# Fitting a nanobody to a DUF3634 family protein

This site mixes two kinds of chemistry: nonpolar side chains that tend to avoid water, and lysines and arginines whose charges need water or polar partners. A binder must cover the first without stranding the second. The target is a DUF3634 family protein from Puniceicoccales, possibly just one domain of it.

Target sequence: MKIASTIRRFLPGTAFVIEIRQGEIRQHSSQKIPSPFLSTLKDKLESEAIESGAIYGVRQSNNITLAFSKEIPKNMRQPLLNTWHIHKQKFR

Starting nanobody: QVQLVESGGGLVQAGGSLKVSCAASGRTISTDTMAWFRQAPGKEREFVSGINGNGITWYADSVKGRFTISRDNTKNTVSLQMDSLKPEDTAVYYCAADDDADGYSTEPEDYDYWGQGTQVTVSS

Predicted structure:
């Protein structure tokens, strides 16, 4: 059964949720997520064949930090955080 | 063998405050994703608050602004300060741990280790 264990949640303090369902990205965001970040994410999801999961942008003080559902492989997480750091100034 | 042990539960009047704590043994929780859940009689277990290894905290809508989660790495504990308590906060409070540092889950199945719970009763 391919039911994702992580349920999409837009908790207070969440700036965006990028949900993966059946390999497709669905965005829930207060602002536009930078296209270069999304492009890198899509490439990584395809190469790792990720079918479900979530990536969260969480407001922490005056910054946005990434958090991950368990379906996102650990080896993807730091590279995604690094790419986010490069482009995060475009997200307010 | 990993153990999470909650303490600090009790009886308090509505509007009062209480702090529950979760002490971990057999595992260092300083970089774990930790959460509090609660279960009232006849209800399903529900998410209350979380803190991850990167210092992100998150709260259920029903408790935001009233509850504060914190971690003390020197004591290997996580605590939940509960202010402005209401009768509907009455429940058994459970501590839960996940070994990922960057979690943000509100789902019980994402947590591997669980405590036995501590009862909090809020009288009107």
């Amino acid at each position: 059964m391919k039911i994702a264990s992580t349920i999409r949640r837009f908790l207070p303090g969440t700036a965006f949720v990028i949900e993966i369902r059946q390999g497709e990205i669905r965005q829930h965001s207060s602002q536009k997520i930078p296209s270069p970040f999304l492009s890198t994410l899509k490439d990584k999801l395809e190469s790792e064949a990720i079918e479900s999961g979530a990536i969260y942008g969480v407001r922490q003080s005056n910054n946005i930090t990434l958090a991950f559902s368990k379906e996102i492989p650990k080896n993807m997480r730091q590279p995604l955080l690094n790419t986010w750091h490069i482009h995060k100034q475009k997200f307010r | 063998q990993v153990q999470l042990v909650e303490s600090g539960g009790g009886l308090v009047q509505a509007g009062g405050s209480l702090k529950v704590s979760c002490a971990a043994s057999g595992r260092t929780i300083s970089t774990d994703t930790m959460a509090w859940f609660r279960q009232a009689p006849g209800k399903e277990r529900e998410f209350v608050s979380g803190i991850n290894g990167n210092g992100i905290t998150w709260y259920a809508d029903s408790v935001k602004g009233r509850f504060t989660i914190s971690r003390d790495n020197t004591k290997n504990t996580v605590s939940l300060q509960m202010d402005s308590l209401k009768p509907e906060d009455t429940a058994v409070y459970y501590c839960a741990a996940d070994d990922d540092a960057d979690g943000y889950s509100t789902e019980p199945e994402d947590y591997d280790y669980w405590g036995q719970g501590t009862q909090v009763t809020v009288s009107s």

Numbering runs sequentially along each chain, not by an antibody scheme. All structures and shifts in binding here come from computation, not experiment. Every change is in the binder, and each variant is built on and compared with the reference, the best design so far.

## T106S/E107R

Problem: What does T106S/E107R do in CDR3?

Solution: The variant is expected to be a weaker binder. T106 hydrogen-bonds to target R9 and packs against R9 and L11, whereas serine makes no lasting contact. R107 pairs with target E71 but gives up glutamate's salt bridge to R9 and packing on I7. The new pairing probably fails to repay these losses.

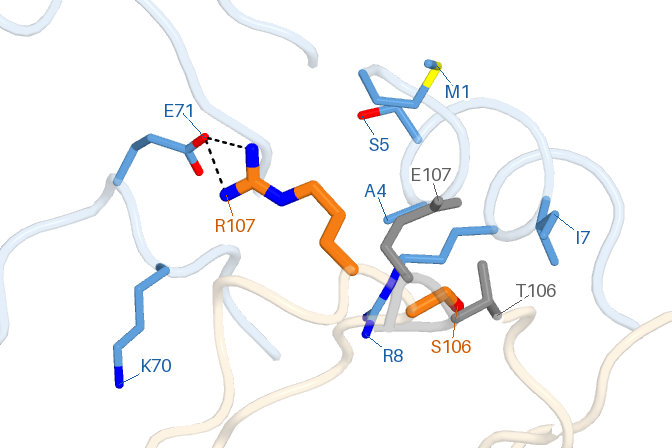
T106S/E107R near target I7, R8 and E71, with old side chains gray, new ones orange and target residues blue. Dashes in these pictures mark polar contacts in a single prediction; some don't hold up in repeat predictions, and the text doesn't count them.

## D99T/D102R

Problem: How does D99T/D102R, replacing two CDR3 acids, fare?

Solution: A much weaker binder is expected, and the pose becomes uncertain. D99 only grazes target K70 and K74, but D102 pairs backbones with F68 and forms a salt bridge with helical R77. Arginine there would plausibly repel R77.

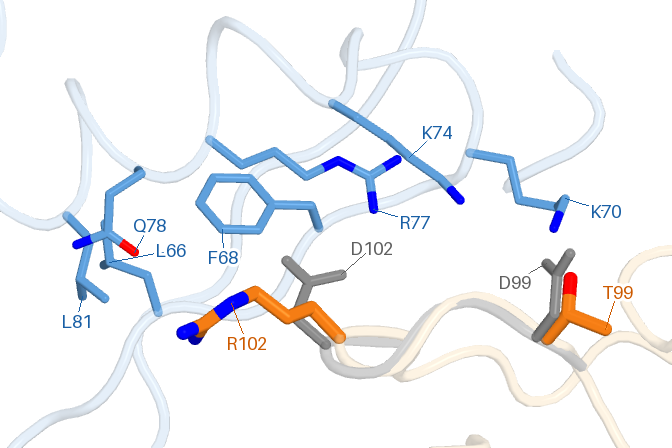
D99T/D102R overlaid on the reference pose, near target F68, K70 and R77.

## N54Y/D110W

Problem: Does N54Y/D110W, adding aromatics to CDR2 and CDR3, help?

Solution: This pair is expected to give a much weaker binder. In the reference, N54 makes a backbone hydrogen bond with target Q60, and D110 rests against K70. Bulk or lost charge may be responsible, but the variant cannot be placed reliably.

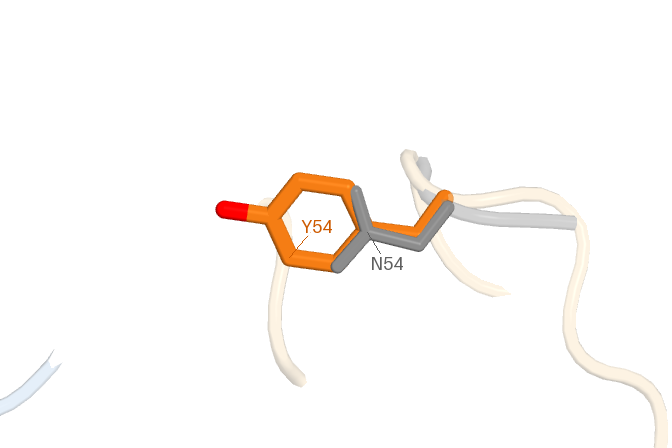
N54Y overlaid on the reference pose, with no target residue close enough to draw.

## W58Y/E107K

Problem: What follows from W58Y/E107K?

Solution: The expectation is a weaker binder, with no dependable pose. Tyrosine shrinks the CDR2 ring lying on target L11, while lysine puts a positive charge where E107 pairs with target R9. Either could be costly.

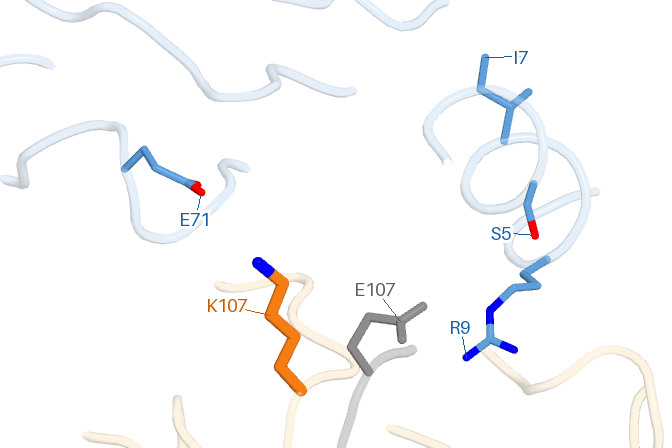
E107K near target I7, R9 and E71.

## D102N/G103S/T106P

Problem: How does CDR3 respond to D102N/G103S/T106P?

Solution: This trio is expected to make a much weaker binder, whose position on the target is unclear. Asparagine lacks the charge behind D102's salt bridge to target R77, and proline lacks the hydroxyl that suits T106 to bonding with R9. Replacing G103, which just brushes target A67 and F68, may also stiffen the loop. Any of the three could contribute.

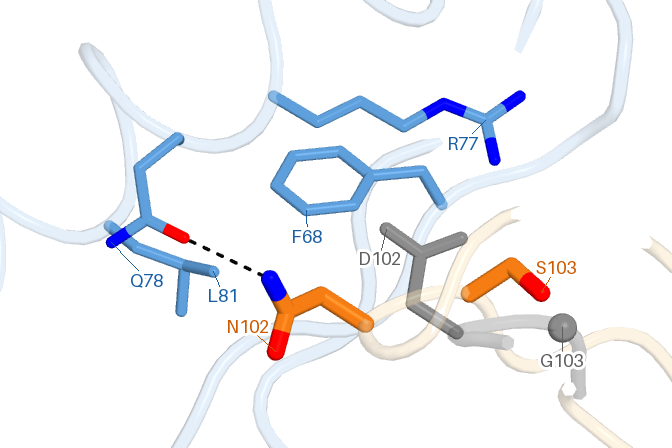
D102N/G103S near target F68, R77, Q78 and L81.

## W58A/T106I/E107L

Problem: How do the aliphatic side chains of W58A/T106I/E107L perform?

Solution: The variant is expected to be a much weaker binder. Alanine removes the ring covering target L11, and neither isoleucine nor leucine can reproduce the polar side-chain bonds to R9. Its placement is uncertain, so these explanations are tentative.

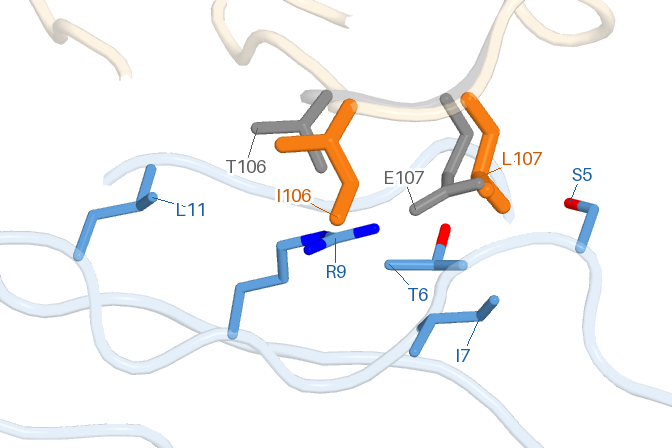
T106I/E107L overlaid on the reference pose, near target I7, R9 and L11.

## D32L/E109S

Problem: What is the effect of D32L/E109S, in CDR1 and CDR3?

Solution: A stronger binder is expected, and it becomes the reference. Position 32 has no steady contact either way, and position 109 merely shifts from brushing target S5 to brushing K2. Elsewhere, D102 gains packing on target R77, D110 trades packing on K70 for a backbone hydrogen bond, and T106 loses its hydrogen bond to R9. These contacts do not clearly explain the gain.

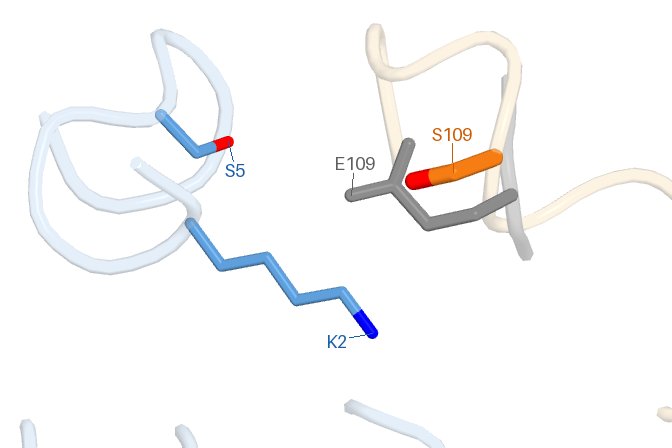
E109S near target K2 and S5.

## G55N/I56T/D110N

Problem: How does G55N/I56T/D110N compare?

Solution: It is expected to be a much weaker binder, and no clear pose emerges. In the reference, G55 and D110 make backbone hydrogen bonds with target Q60 and K70, while CDR2's I56 packs on target V58. Threonine offers less nonpolar surface, and losing glycine may strain the loop.

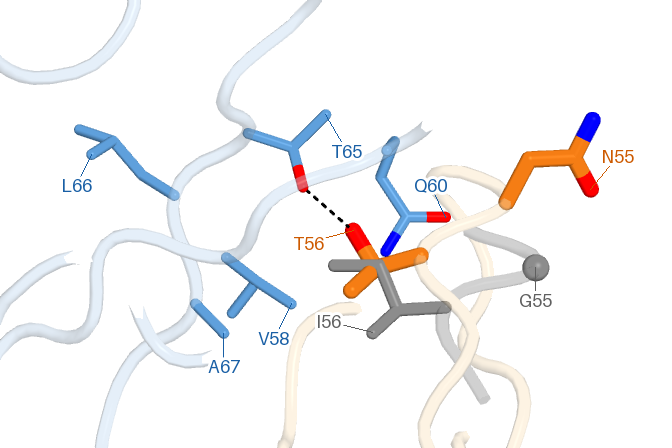
G55N/I56T near target V58, Q60 and T65.

## D98E/T106V

Problem: What do the conservative CDR3 changes D98E/T106V bring?

Solution: They are expected to make a stronger binder, the new reference. Valine keeps threonine's packing on target L11 and may suit that nonpolar neighbor. Yet E98 only skims target K70, where D98 has a salt bridge, and the binder's I56 and Y104 lose packing on V58 and L11 respectively. The contacts leave the improvement unexplained.

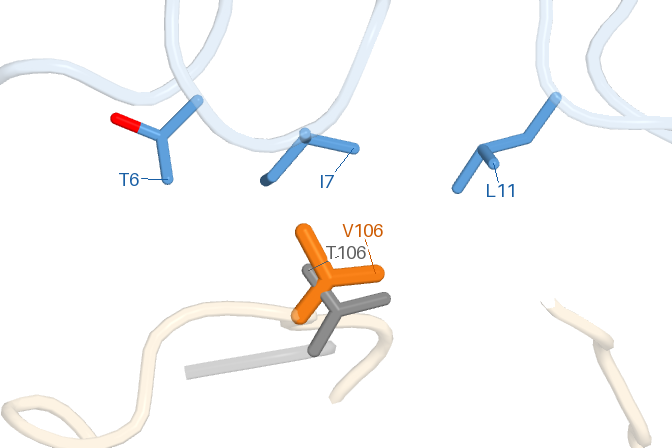
T106V near target T6, I7 and L11.

## E98V/D102P

Problem: Does the interface accept E98V/D102P?

Solution: The variant is expected to be a much weaker binder, with an unresolved pose. Valine removes an acid lightly touching target K70. Proline lacks both a backbone NH and a charge, so it probably disrupts D102's links to target F68 and R77.

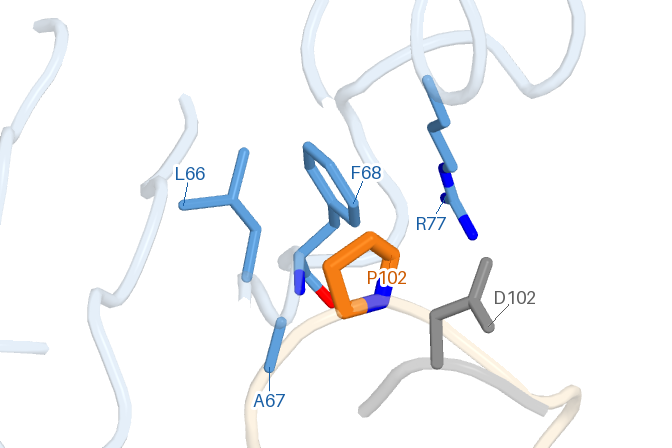
D102P overlaid on the reference pose, near target F68 and R77.

## D100N/V106S/E107R

Problem: Where does D100N/V106S/E107R lead?

Solution: The result is expected to be a stronger binder and takes over as the reference. N100 exchanges a salt bridge with target R77 for hydrogen bonds to R77 and the F68 backbone, plus packing on K70; an amide can donate as well as accept. S106 loosens contact with L11. Where E107 now barely reaches target I7, arginine packs along T6, I7 and R8 and hydrogen-bonds to the T6 backbone, despite R8's like charge. The binder's F47 and P108 also gain packing, on L11 and S5 respectively. S106 and R107 featured in a predicted loss earlier, so context seems to matter.

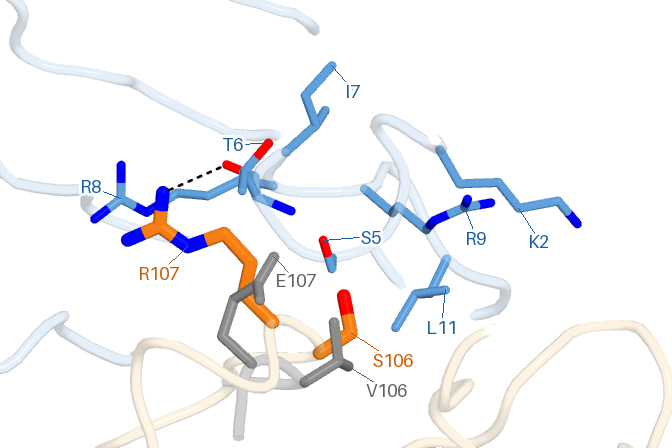
V106S/E107R near target T6, I7, R8 and L11.

## N100D/R107K/D110E

Problem: What happens with N100D/R107K/D110E?

Solution: A weaker binder is expected. D100 forms salt bridges with target K74 and R77 but loses asparagine's bond to the F68 backbone. K107 keeps none of arginine's steady contacts, while E110 retains the backbone bond to K70. The added salt bridges apparently do not offset the losses.

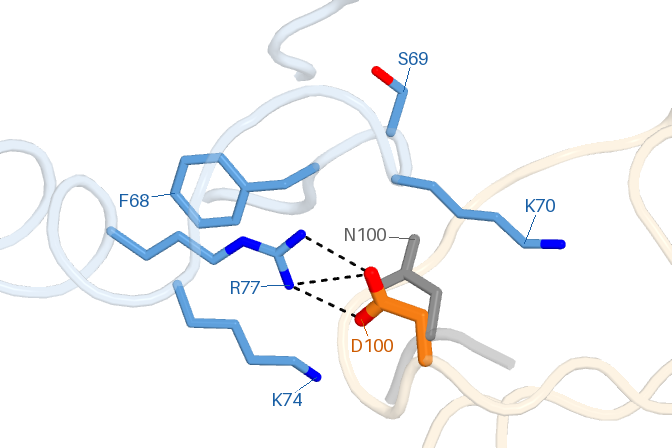
N100D near target F68, K74 and R77.

## I56R/Y104A

Problem: How does I56R/Y104A affect binding?

Solution: This variant is expected to be a much weaker binder and has no trustworthy placement. CDR3's Y104 hydrogen-bonds to target T14 and packs on T14, Y56, V58 and A67, a patch alanine is too small to cover. Arginine also brings charge where I56 lightly touches target V58.

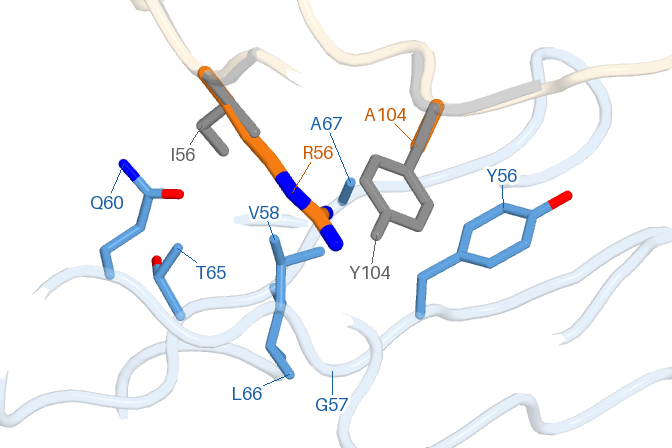
I56R/Y104A overlaid on the reference pose, near target Y56, V58 and A67.

## I56L/G103S

Problem: What comes of the small changes I56L/G103S?

Solution: They are expected to yield a weaker binder. L56 packs more closely on target V58 and Q60 than isoleucine does, and S103, like glycine, just brushes A67 and F68. Although Y104 regains target L11, R107 loses its T6 hydrogen bond and I7 packing, suggesting a costly shift in CDR3.

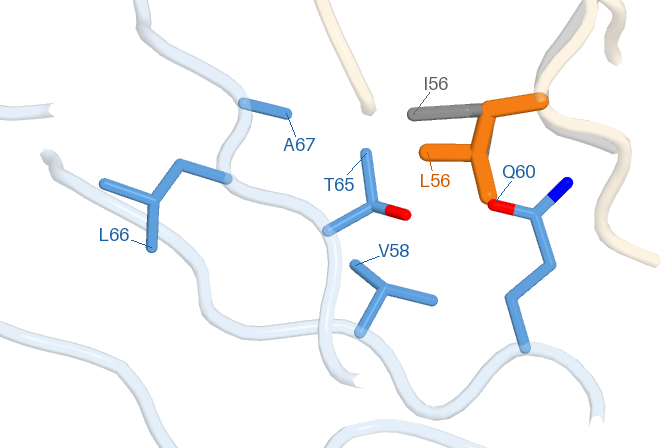
I56L near target V58, Q60 and T65.

## W58F/P108E

Problem: How does W58F/P108E fare?

Solution: It is expected to be a stronger binder and becomes the reference. F58 packs on target L11, which tryptophan by now only grazes, and the binder's Y104 and S106 close in on L11 too. E108 gives up proline's contact with target S5, and R107 loses its T6 hydrogen bond. Snugger packing around L11 may outweigh both.

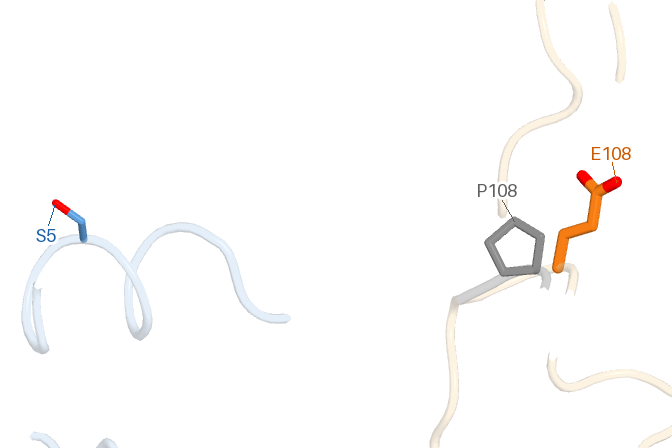
P108E near target S5.

## E98Y/Y104M

Problem: What does E98Y/Y104M do?

Solution: A much weaker binder is expected, with its pose in doubt. Tyrosine removes the charge of E98, which now packs on target K70. Methionine is nonpolar but lacks Y104's flat ring and the hydroxyl suited to bonding with target T14.

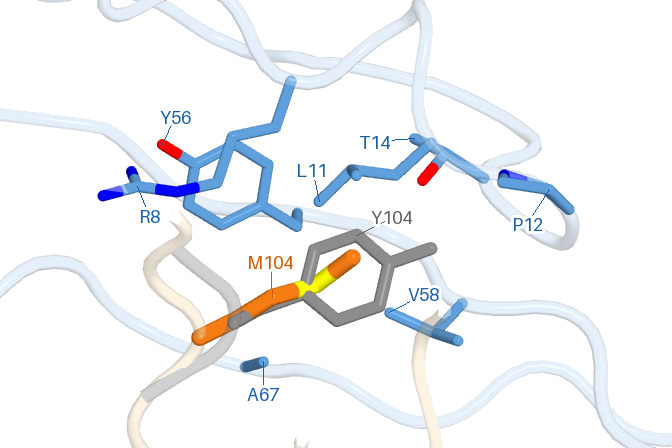
Y104M near target L11, T14, Y56 and V58.

## What this target wants

The best design carries D32L/W58F/D98E/D100N/T106S/E107R/P108E/E109S. It has a confidently modelled interface and is expected to be a much stronger binder than the start.

Final sequence: QVQLVESGGGLVQAGGSLKVSCAASGRTISTLTMAWFRQAPGKEREFVSGINGNGITFYADSVKGRFTISRDNTKNTVSLQMDSLKPEDTAVYYCAAEDNADGYSSRESDYDYWGQGTQVTVSS

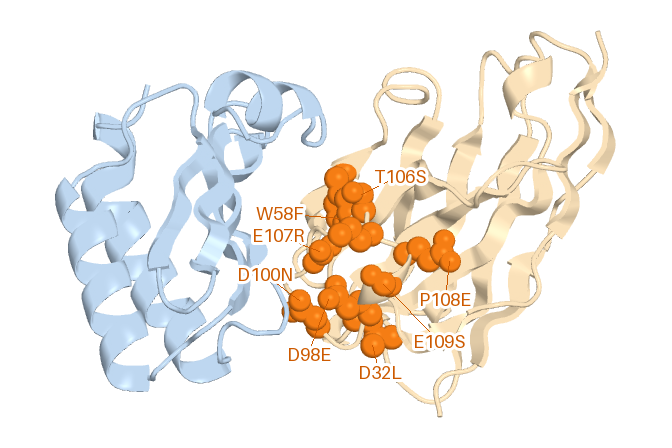
The final complex, target pale blue and binder pale orange, with side chains that differ from the start as orange spheres.

Changes always come in groups here, so single-position preferences are inferences. The predictions favor tyrosine at binder position 104, spanning target L11, T14, Y56, V58 and A67. They also favor surrounding L11 with the binder's F47, F58 and S106, and keeping I56 against target V58 and T65. The framework's D61 and K64 rest on target P12.

On the basic side, the predictions favor D102 and N100, both engaging target F68 and R77, with the acids E98 and D112 beside K70. Position 107 depends on context, and its arginine is not among the final model's steady contacts.

The predictions argue against replacing D102 or Y104, putting polar residues at binder position 56, or stripping the ring from position 58. Well-placed hydrogen bonds and packing appear to matter more than simply adding salt bridges.